Nanobody variants against an ABM domain-containing protein

The nanobody covered a mostly helical surface of its target, an ABM domain-containing protein, and reached the edge of a neighbouring strand. All structures and binding effects described here were inferred by computation rather than observed.

Target sequence: MSQSLESKTGTDGPVTVIKRYTVPADEADYFVEVYQENARIMSTQPGFLRSRLHRPLADAPEVRFVHIAEWTSGTALDKATGNPEWHASLQRMFDDPGLHITSEPASYRVVVELRPS

Starting nanobody sequence: EVQLLESGGGEVQPGGSLRLSCAASGFTSSDAHMSWYRQAPGKQREWVSVIQRDGETYYAESVKGRFTISRDNAKNTLYLQMSSLRAEDTAVYYCAKLPDVFSPANKFYWGQGTLVTVKP

This is the structural model for those sequences.
Amino acid sequence: MSQSLESKTGTDGPVTVIKRYTVPADEADYFVEVYQENARIMSTQPGFLRSRLHRPLADAPEVRFVHIAEWTSGTALDKATGNPEWHASLQRMFDDPGLHITSEPASYRVVVELRPS
Amino acid sequence: EVQLLESGGGEVQPGGSLRLSCAASGFTSSDAHMSWYRQAPGKQREWVSVIQRDGETYYAESVKGRFTISRDNAKNTLYLQMSSLRAEDTAVYYCAKLPDVFSPANKFYWGQGTLVTVKP
Repeated sequence: MSQSLESKTGTDGPVTVIKRYTVPADEADYFVEVYQENARIMSTQPGFLRSRLHRPLADAPEVRFVHIAEWTSGTALDKATGNPEWHASLQRMFDDPGLHITSEPASYRVVVELRPS
Repeated sequence: EVQLLESGGGEVQPGGSLRLSCAASGFTSSDAHMSWYRQAPGKQREWVSVIQRDGETYYAESVKGRFTISRDNAKNTLYLQMSSLRAEDTAVYYCAKLPDVFSPANKFYWGQGTLVTVKP
């Protein structure tokens, strides 16, 4: 057992969080309102770079949103996930009787990045 | 297997004190962000307190100065010391292991809860 949580890959560089939400279509607009408060809280945390919530172009009875957030490091992201205001907001969203959502979060290390020359 | 087992709930009078315990197994609690939540009947589960991986503690405004979160690493146990209890503190209290950003499968792990009743 050779490593802490943040050093398992040998680097602590930029990370990307991808979270997939499945939301009934008739709740989708309300979900976006609730999501904004949760996202605002994360946007104030050290190491936060950007987040975007993506809505599918095609209509469907369940809207599969994709949240994509970028962080300077896994350590910064880990510290942010301990933020109590964010957890309270997240818990309110999942326990809201007007929302019937599921989510699938995953974290990724950037292995290739290209920019305009 | 992550397991969280709360204990220490019960009935108390206003102004009284209780200490809740949460025995953790299947992981080292000091390697995680650990938290207490509570849920009153008919209400949403609300956050109460967190002890972060690095030992920093935070509290909901409604409990600041009255509740103290701590852990005993030798016993792998999380505590919530509650004092100056009020009727509005009546709830089922849940221990939680917060999501680990390096684990794709998990958001929260919850205990079964322990009931705290503050008699009017």

Residues were numbered sequentially along each chain, not by an antibody scheme. At the start, the binder's CDR1 and CDR2 loops faced target Asp78, Lys79, Gly82 and Pro84. CDR3 reached target Gly74, Leu77, Asp78, His87, Leu90 and Ser107, while the framework lay against target Pro84, Ala88, Gln91 and Asp95. Each variant was made from, and compared with, the best nanobody so far, termed the reference.

(1) With p.Lys107Val and p.Phe108Trp, the binder's predicted hold on the target was essentially unchanged. Binder position 107 made no persistent contact with either side chain. At binder position 108, tryptophan still lay against target His87 but met Phe94 instead of Leu90, suggesting an even exchange of nonpolar contacts. Neither mutation was kept.

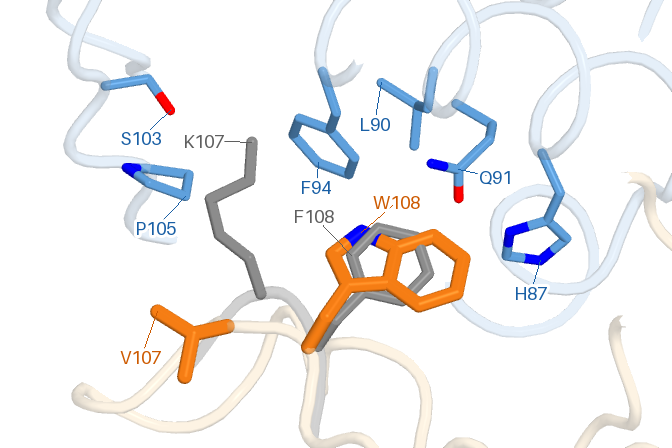
Mutations p.Lys107Val and p.Phe108Trp, with old side chains gray, new ones orange and target residues, including His87, Leu90 and Phe94, blue. Here and below, any dashes link polar atoms that lie close in one sampled model; the text goes by what most predictions agree on, which may be fewer bonds.

(2) The variant carrying p.His33Lys and p.Gln52Glu was predicted to bind more weakly than the reference. Binder His33 had hydrogen-bonded to the backbone of target Asp78, and binder Gln52 to target Lys79 and the Gly82 backbone. The variant could not be placed reliably, and neither mutation could be blamed alone.

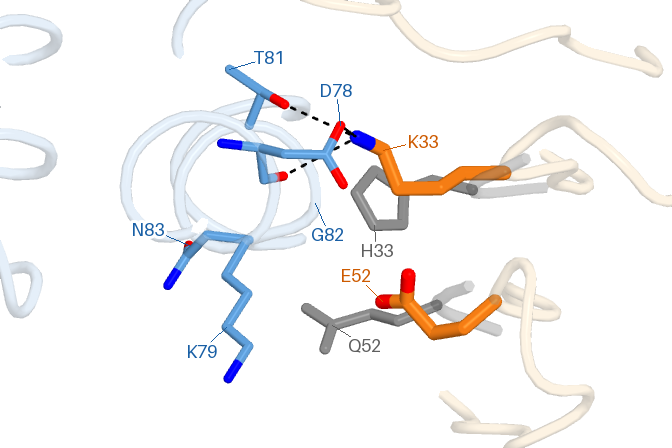
Mutations p.His33Lys and p.Gln52Glu with target Asp78, Lys79 and Gly82.

(3) For p.Tyr58Glu with p.Lys107Pro, the computed binding was about level with the reference. Binder Tyr58 had rested on target Pro84, which glutamate only grazed, and binder position 107 still had no lasting partner. New contacts from binder His33 and Arg53 to target Asp78 may have offset losses here and elsewhere. The reference stood.

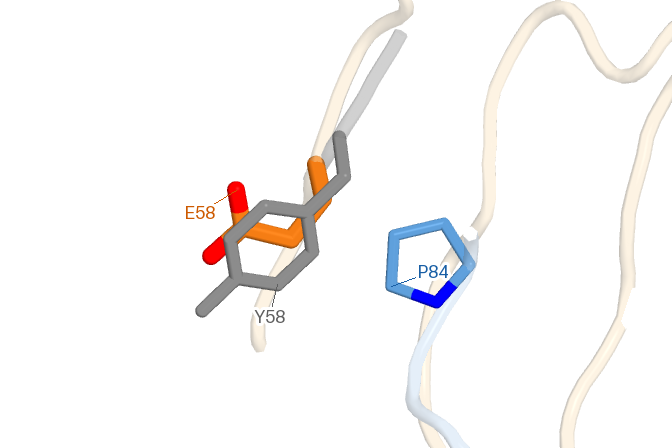
Mutation p.Tyr58Glu with target Pro84.

(4) On its own, p.His33Lys seemed to help modelled binding. This CDR1 lysine preserved histidine's contacts with the target's Asp78 backbone and Gly82, and added a salt bridge to Asp78 and a hydrogen bond to Thr81. Its flexible, positively charged side chain plausibly suited the acidic site, although some framework packing was lost. The result also implicated p.Gln52Glu in variant 2, at least alongside lysine. This variant became the reference.

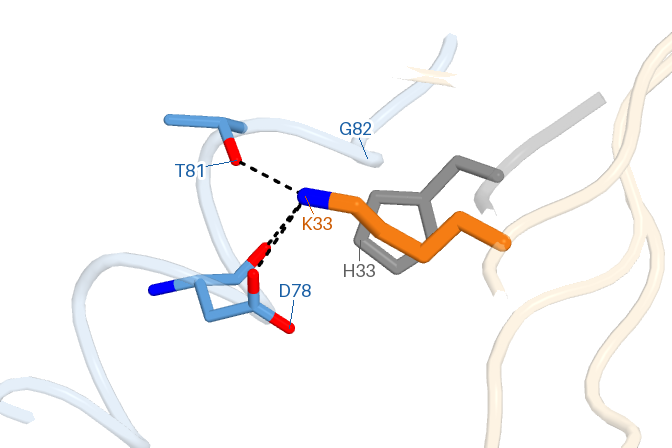
Mutation p.His33Lys with target Asp78, Thr81 and Gly82.

(5) Judged against the reference, the predicted hold of p.Val50Asn was neither firmer nor looser. Binder Val50 had only skimmed target Gly82, whereas asparagine hydrogen-bonded to its backbone. The bond perhaps just repaid the cost of removing water from the amide, and valine was retained.

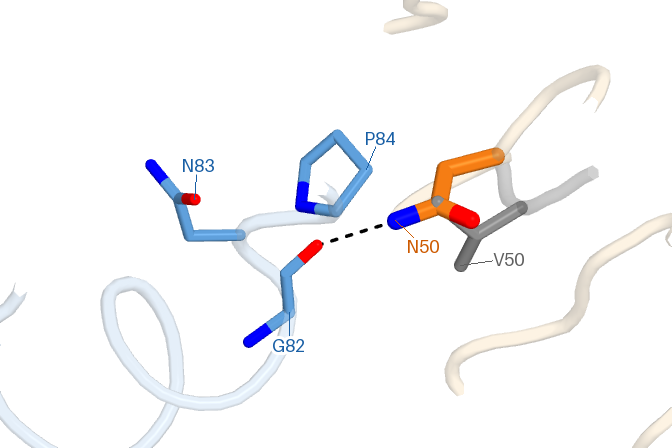
Mutation p.Val50Asn with target Gly82, Asn83 and Pro84.

(6) The computed change in binding for p.Leu98Arg was a large decrease. Binder Leu98, in CDR3, had packed against target His87, and no dependable complex emerged with arginine. A long, charged side chain probably fitted poorly where a compact hydrophobic one had been.

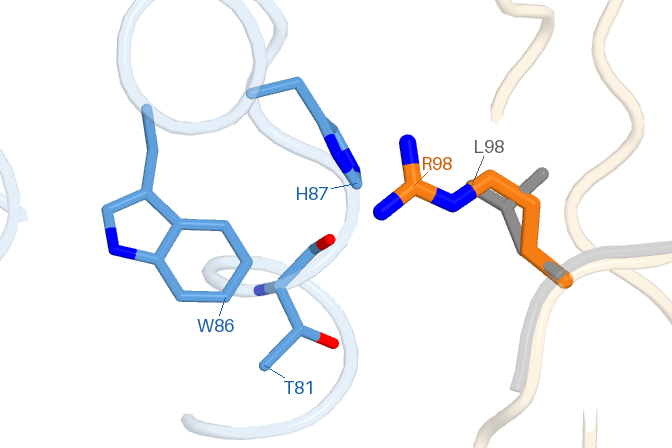
Mutation p.Leu98Arg, overlaid on the reference pose, with target Thr81, Trp86 and His87.

(7) With p.Arg53Tyr, the binder's modelled hold loosened. Binder Arg53 had formed a salt bridge with target Asp78, which a neutral ring could not replace. That loss was a likely cause, although the variant's placement was uncertain.

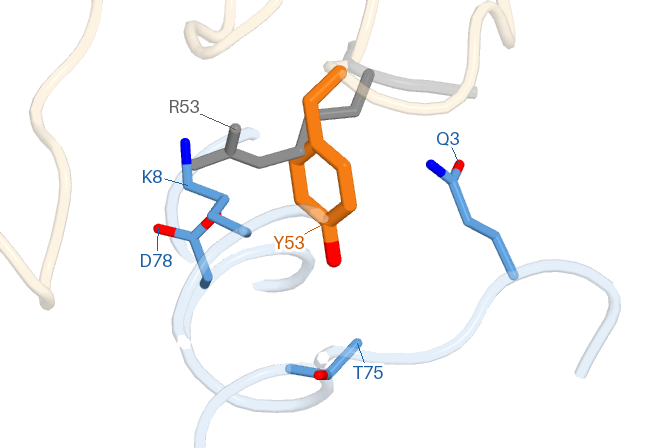
Mutation p.Arg53Tyr with target Gln3, Lys8, Thr75 and Asp78.

(8) Binding of the p.Val101Ser variant was predicted to be weaker than that of the reference. Binder Val101 had sat against target Leu77 and Asp78. Serine made only a hydrogen bond from its backbone to target Ser107, apparently too little to replace the nonpolar packing.

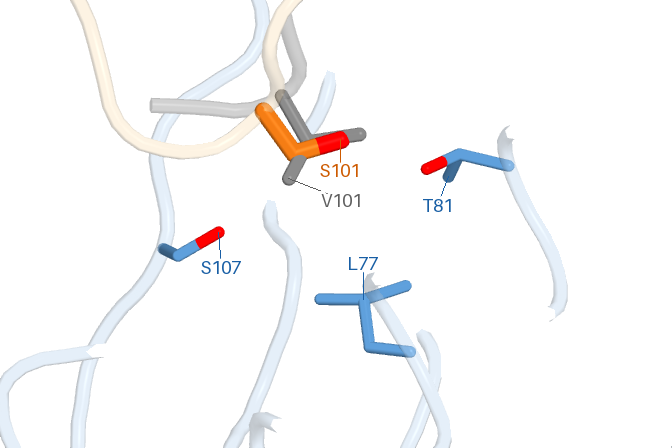
Mutation p.Val101Ser, with the old binder overlaid on the new pose, and target Leu77, Thr81 and Ser107.

(9) For p.Asp100Pro with p.Val101Ile, the computed binding was greatly weakened. Binder Asp100 had lain near the like-charged target Asp78, so its removal might have eased repulsion, yet no reliable pose resulted. Proline may have distorted CDR3, or isoleucine crowded valine's site at target Leu77; their effects were not separated.

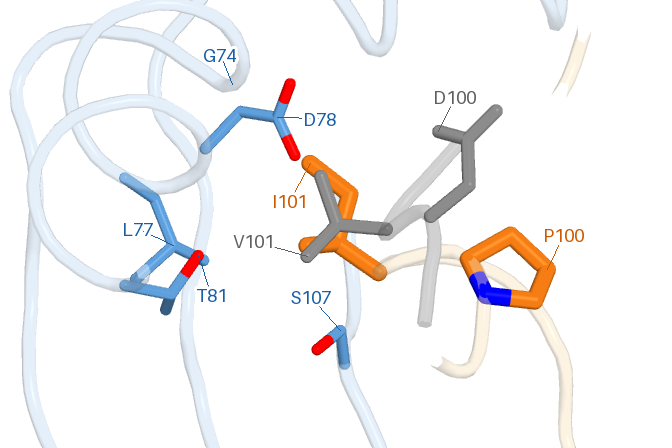
Mutations p.Asp100Pro and p.Val101Ile with target Leu77, Asp78 and Thr81.

(10) The mutation p.Glu56Arg appeared to hurt predicted binding severely. Binder Glu56 had formed a salt bridge with target Lys79. Reversing its charge presumably turned attraction into repulsion, and the binding mode became uncertain.

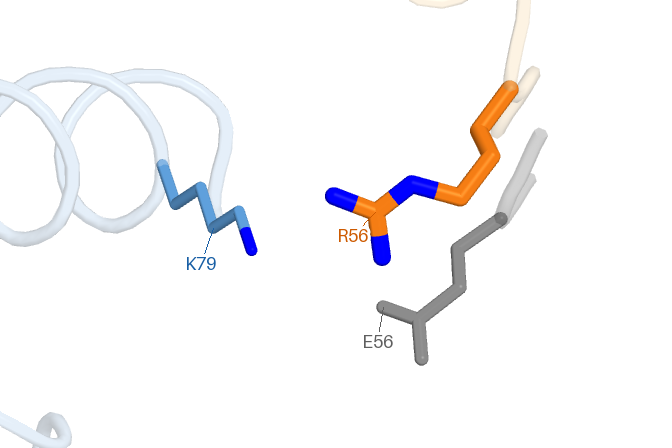
Mutation p.Glu56Arg with target Lys79.

(11) Against the reference, the expected hold of p.Asp54Ser was looser. Binder Asp54 had supplied the other salt bridge to target Lys79, whereas serine found no stable partner. Contacts shifted elsewhere, including a new hydrogen bond from binder Tyr37 to target His87, but these seemingly did not make up for the missing charge.

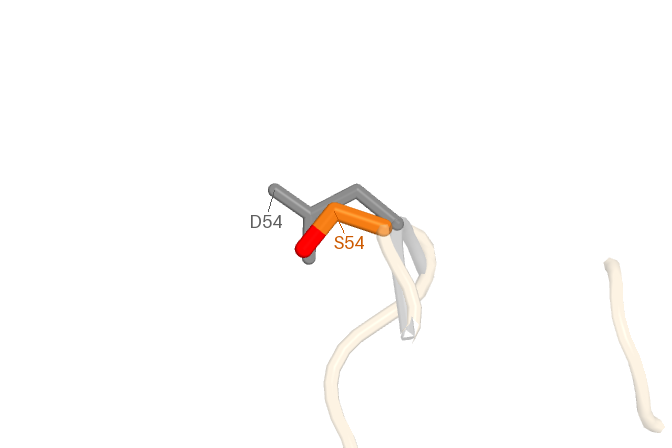
Mutation p.Asp54Ser, with the old binder overlaid on the new pose and no target residue near enough to draw.

(12) The predicted change in binding for p.Arg53Lys with p.Asn106Met was an increase. Binder Lys53 kept the salt bridge to target Asp78 and also packed against it. Binder Asn106 had lacked a consistent contact, whereas methionine reached Pro105 and Ala106 on the target strand. This added hydrophobic contact was a plausible, though not isolated, cause. Both mutations entered the reference.

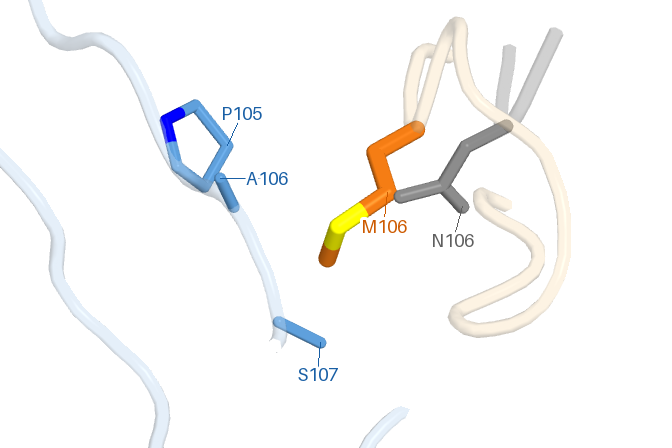
Mutation p.Asn106Met with target Pro105, Ala106 and Ser107.

(13) With p.Phe102Ser and p.Met106Val, the computed hold loosened sharply. Binder Phe102 had covered target Thr11, Gly74 and Asp78, and binder Met106 had lain on the strand. Shortening both probably removed much of CDR3's packing surface, but no trustworthy pose was available to confirm this.

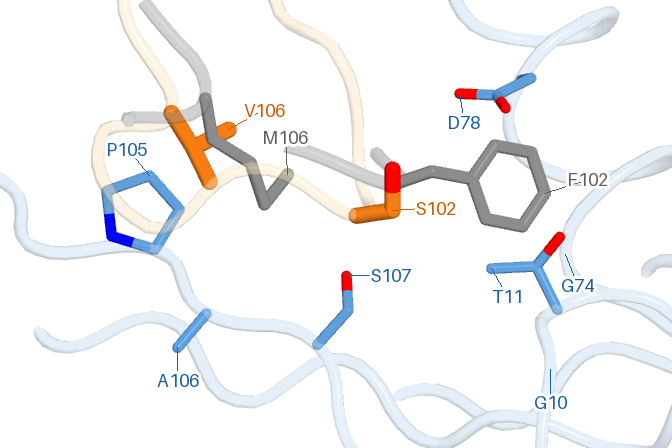
Mutations p.Phe102Ser and p.Met106Val with target Thr11, Gly74, Pro105 and Ala106.

(14) The variant combining p.Lys33Arg and p.Asp54Asn was predicted to bind far more weakly than the reference. Binder Lys33 and Asp54 had formed salt bridges with target Asp78 and Lys79, respectively. Arginine added bulk and asparagine removed a charge; either might have mattered, and the complex could not be modelled with confidence.

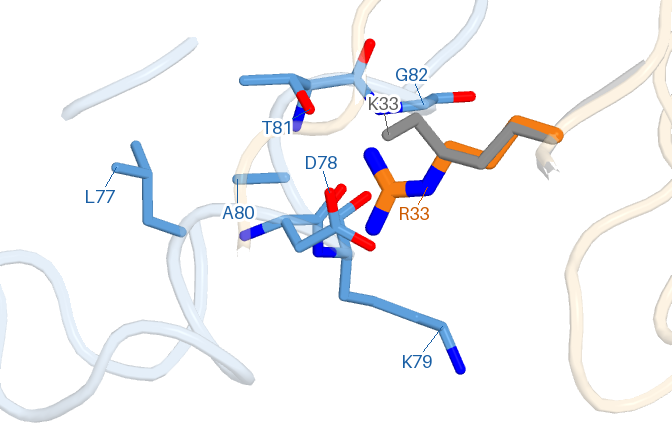
Mutation p.Lys33Arg, overlaid on the reference pose, with target Asp78, Thr81 and Gly82.

(15) For p.Glu56Arg with p.Val101Trp, modelled binding fell far below the reference, with no secure placement. The charge reversal facing target Lys79 had already been very damaging alone. Any further cost of putting tryptophan where binder Val101 had met target Leu77, Asp78 and Thr81 therefore remained unknown.

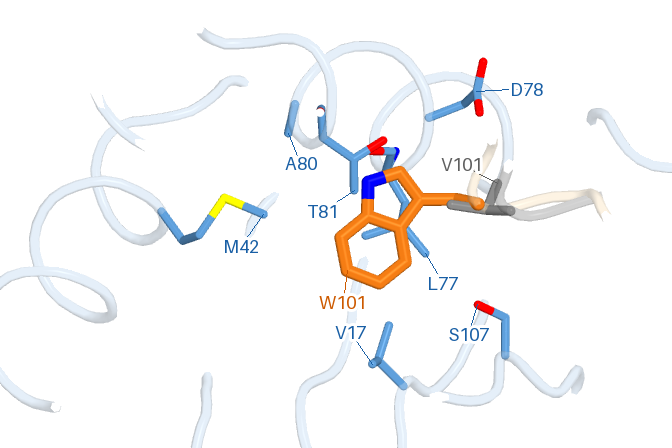
Mutation p.Val101Trp, overlaid on the reference pose, with target Leu77, Asp78 and Thr81.

(16) Together, p.Lys33His and p.Pro99Met seemed to help predicted binding greatly. Binder Pro99 had only brushed the target, whereas methionine packed against target Thr81 and Trp86. Binder His33 gave up lysine's salt bridge and its contacts with target Thr81, while framework Tyr37 gained hydrogen bonds and packing with target His87. Because lysine had outperformed histidine in variant 4, methionine filling spare space was the likelier cause, though it was never tested alone. Both mutations were carried forward.

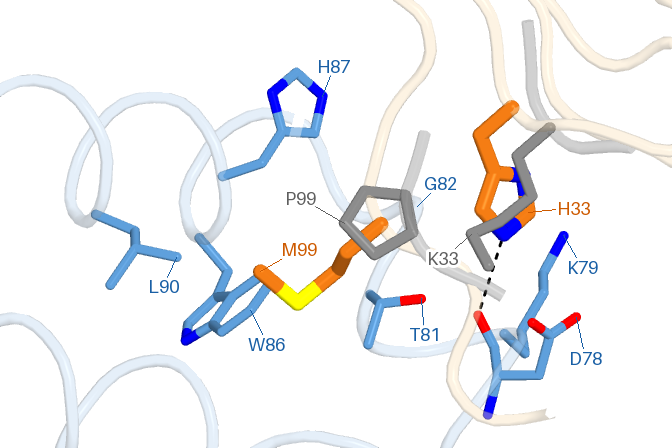
Mutations p.Lys33His and p.Pro99Met with target Asp78, Thr81, Trp86 and His87.

(17) Compared with the new reference, p.Lys53Arg gave a computed hold that was neither firmer nor looser. Both side chains packed against target Asp78 and formed a salt bridge with it, so positive charge seemed sufficient. This also pointed to p.Asn106Met as the likelier contributor in variant 12. Lysine was retained.

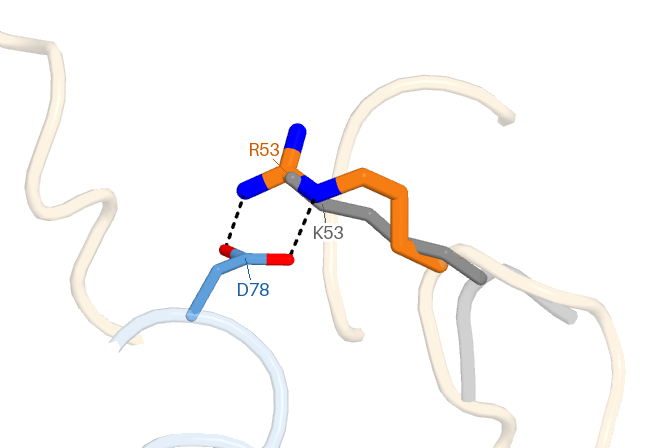
Mutation p.Lys53Arg with target Asp78.

(18) The expected change in binding for p.His33Trp was a steep decrease. Binder His33 had fitted against target Gly82 and hydrogen-bonded to the Asp78 backbone. The indole was probably too large to sit so near the target's main chain, although its position was unresolved.

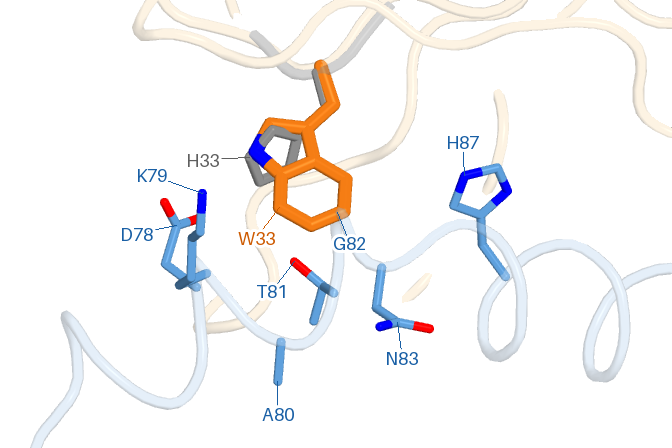
Mutation p.His33Trp, overlaid on the reference pose, with target Asp78, Thr81 and Gly82.

(19) With p.Glu56Asp and p.Tyr58Thr, the predicted hold loosened greatly. Binder Asp56 still formed a salt bridge with target Lys79, and binder Thr58 still rested on target Pro84. Binder Met99 lost its contact with target Thr81, but that had also happened without penalty in variant 17. The contacts did not explain the result.

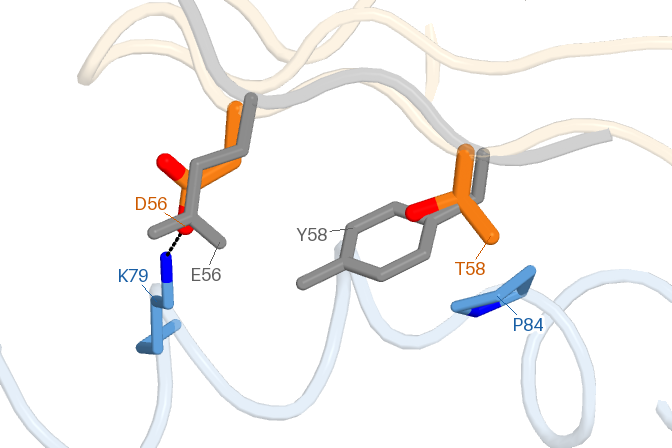
Mutations p.Glu56Asp and p.Tyr58Thr with target Lys79 and Pro84.

Variant 16 was the best overall, with a confidently modelled interface and far better predicted binding than the starting nanobody. It differed from the start by p.Arg53Lys, p.Pro99Met and p.Asn106Met, position 33 having returned to histidine.

Final nanobody sequence: EVQLLESGGGEVQPGGSLRLSCAASGFTSSDAHMSWYRQAPGKQREWVSVIQKDGETYYAESVKGRFTISRDNAKNTLYLQMSSLRAEDTAVYYCAKLMDVFSPAMKFYWGQGTLVTVKP

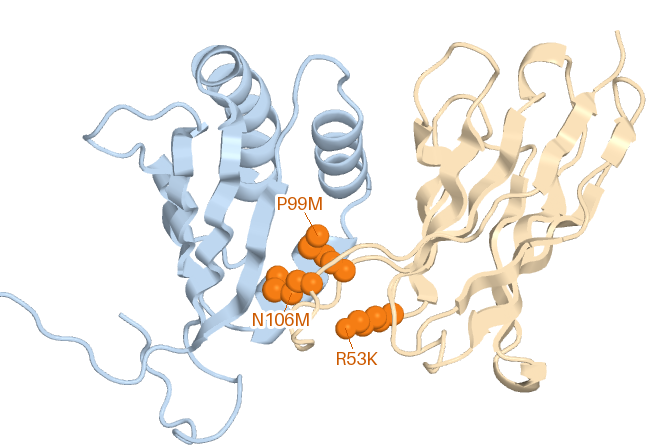
The final complex, with the target pale blue, the binder pale orange and side chains differing from the start as orange spheres.

The predictions favored a binder that matched the target's adjacent charges: lysine or arginine at binder position 53 for target Asp78, and binder Asp54 and Glu56 for target Lys79, with neutral Gln52 alongside. They also favored a hydrophobic CDR3, with Leu98 on target His87, Met99 on target Thr81 and Trp86, Val101 on target Leu77, Phe102 over target Gly74, and Met106 on target Pro105 and Ala106. Support for positions 99, 102 and 106 came only from paired mutations.

Binder position 33 accommodated histidine or lysine but not tryptophan, while positions 50, 107 and 108 tolerated the substitutions tried. The predictions disfavored removing or reversing the CDR2 charges, putting polar or charged side chains at CDR3 packing positions, combining Pro100 with Ile101, and shortening binder residues 56 and 58 together.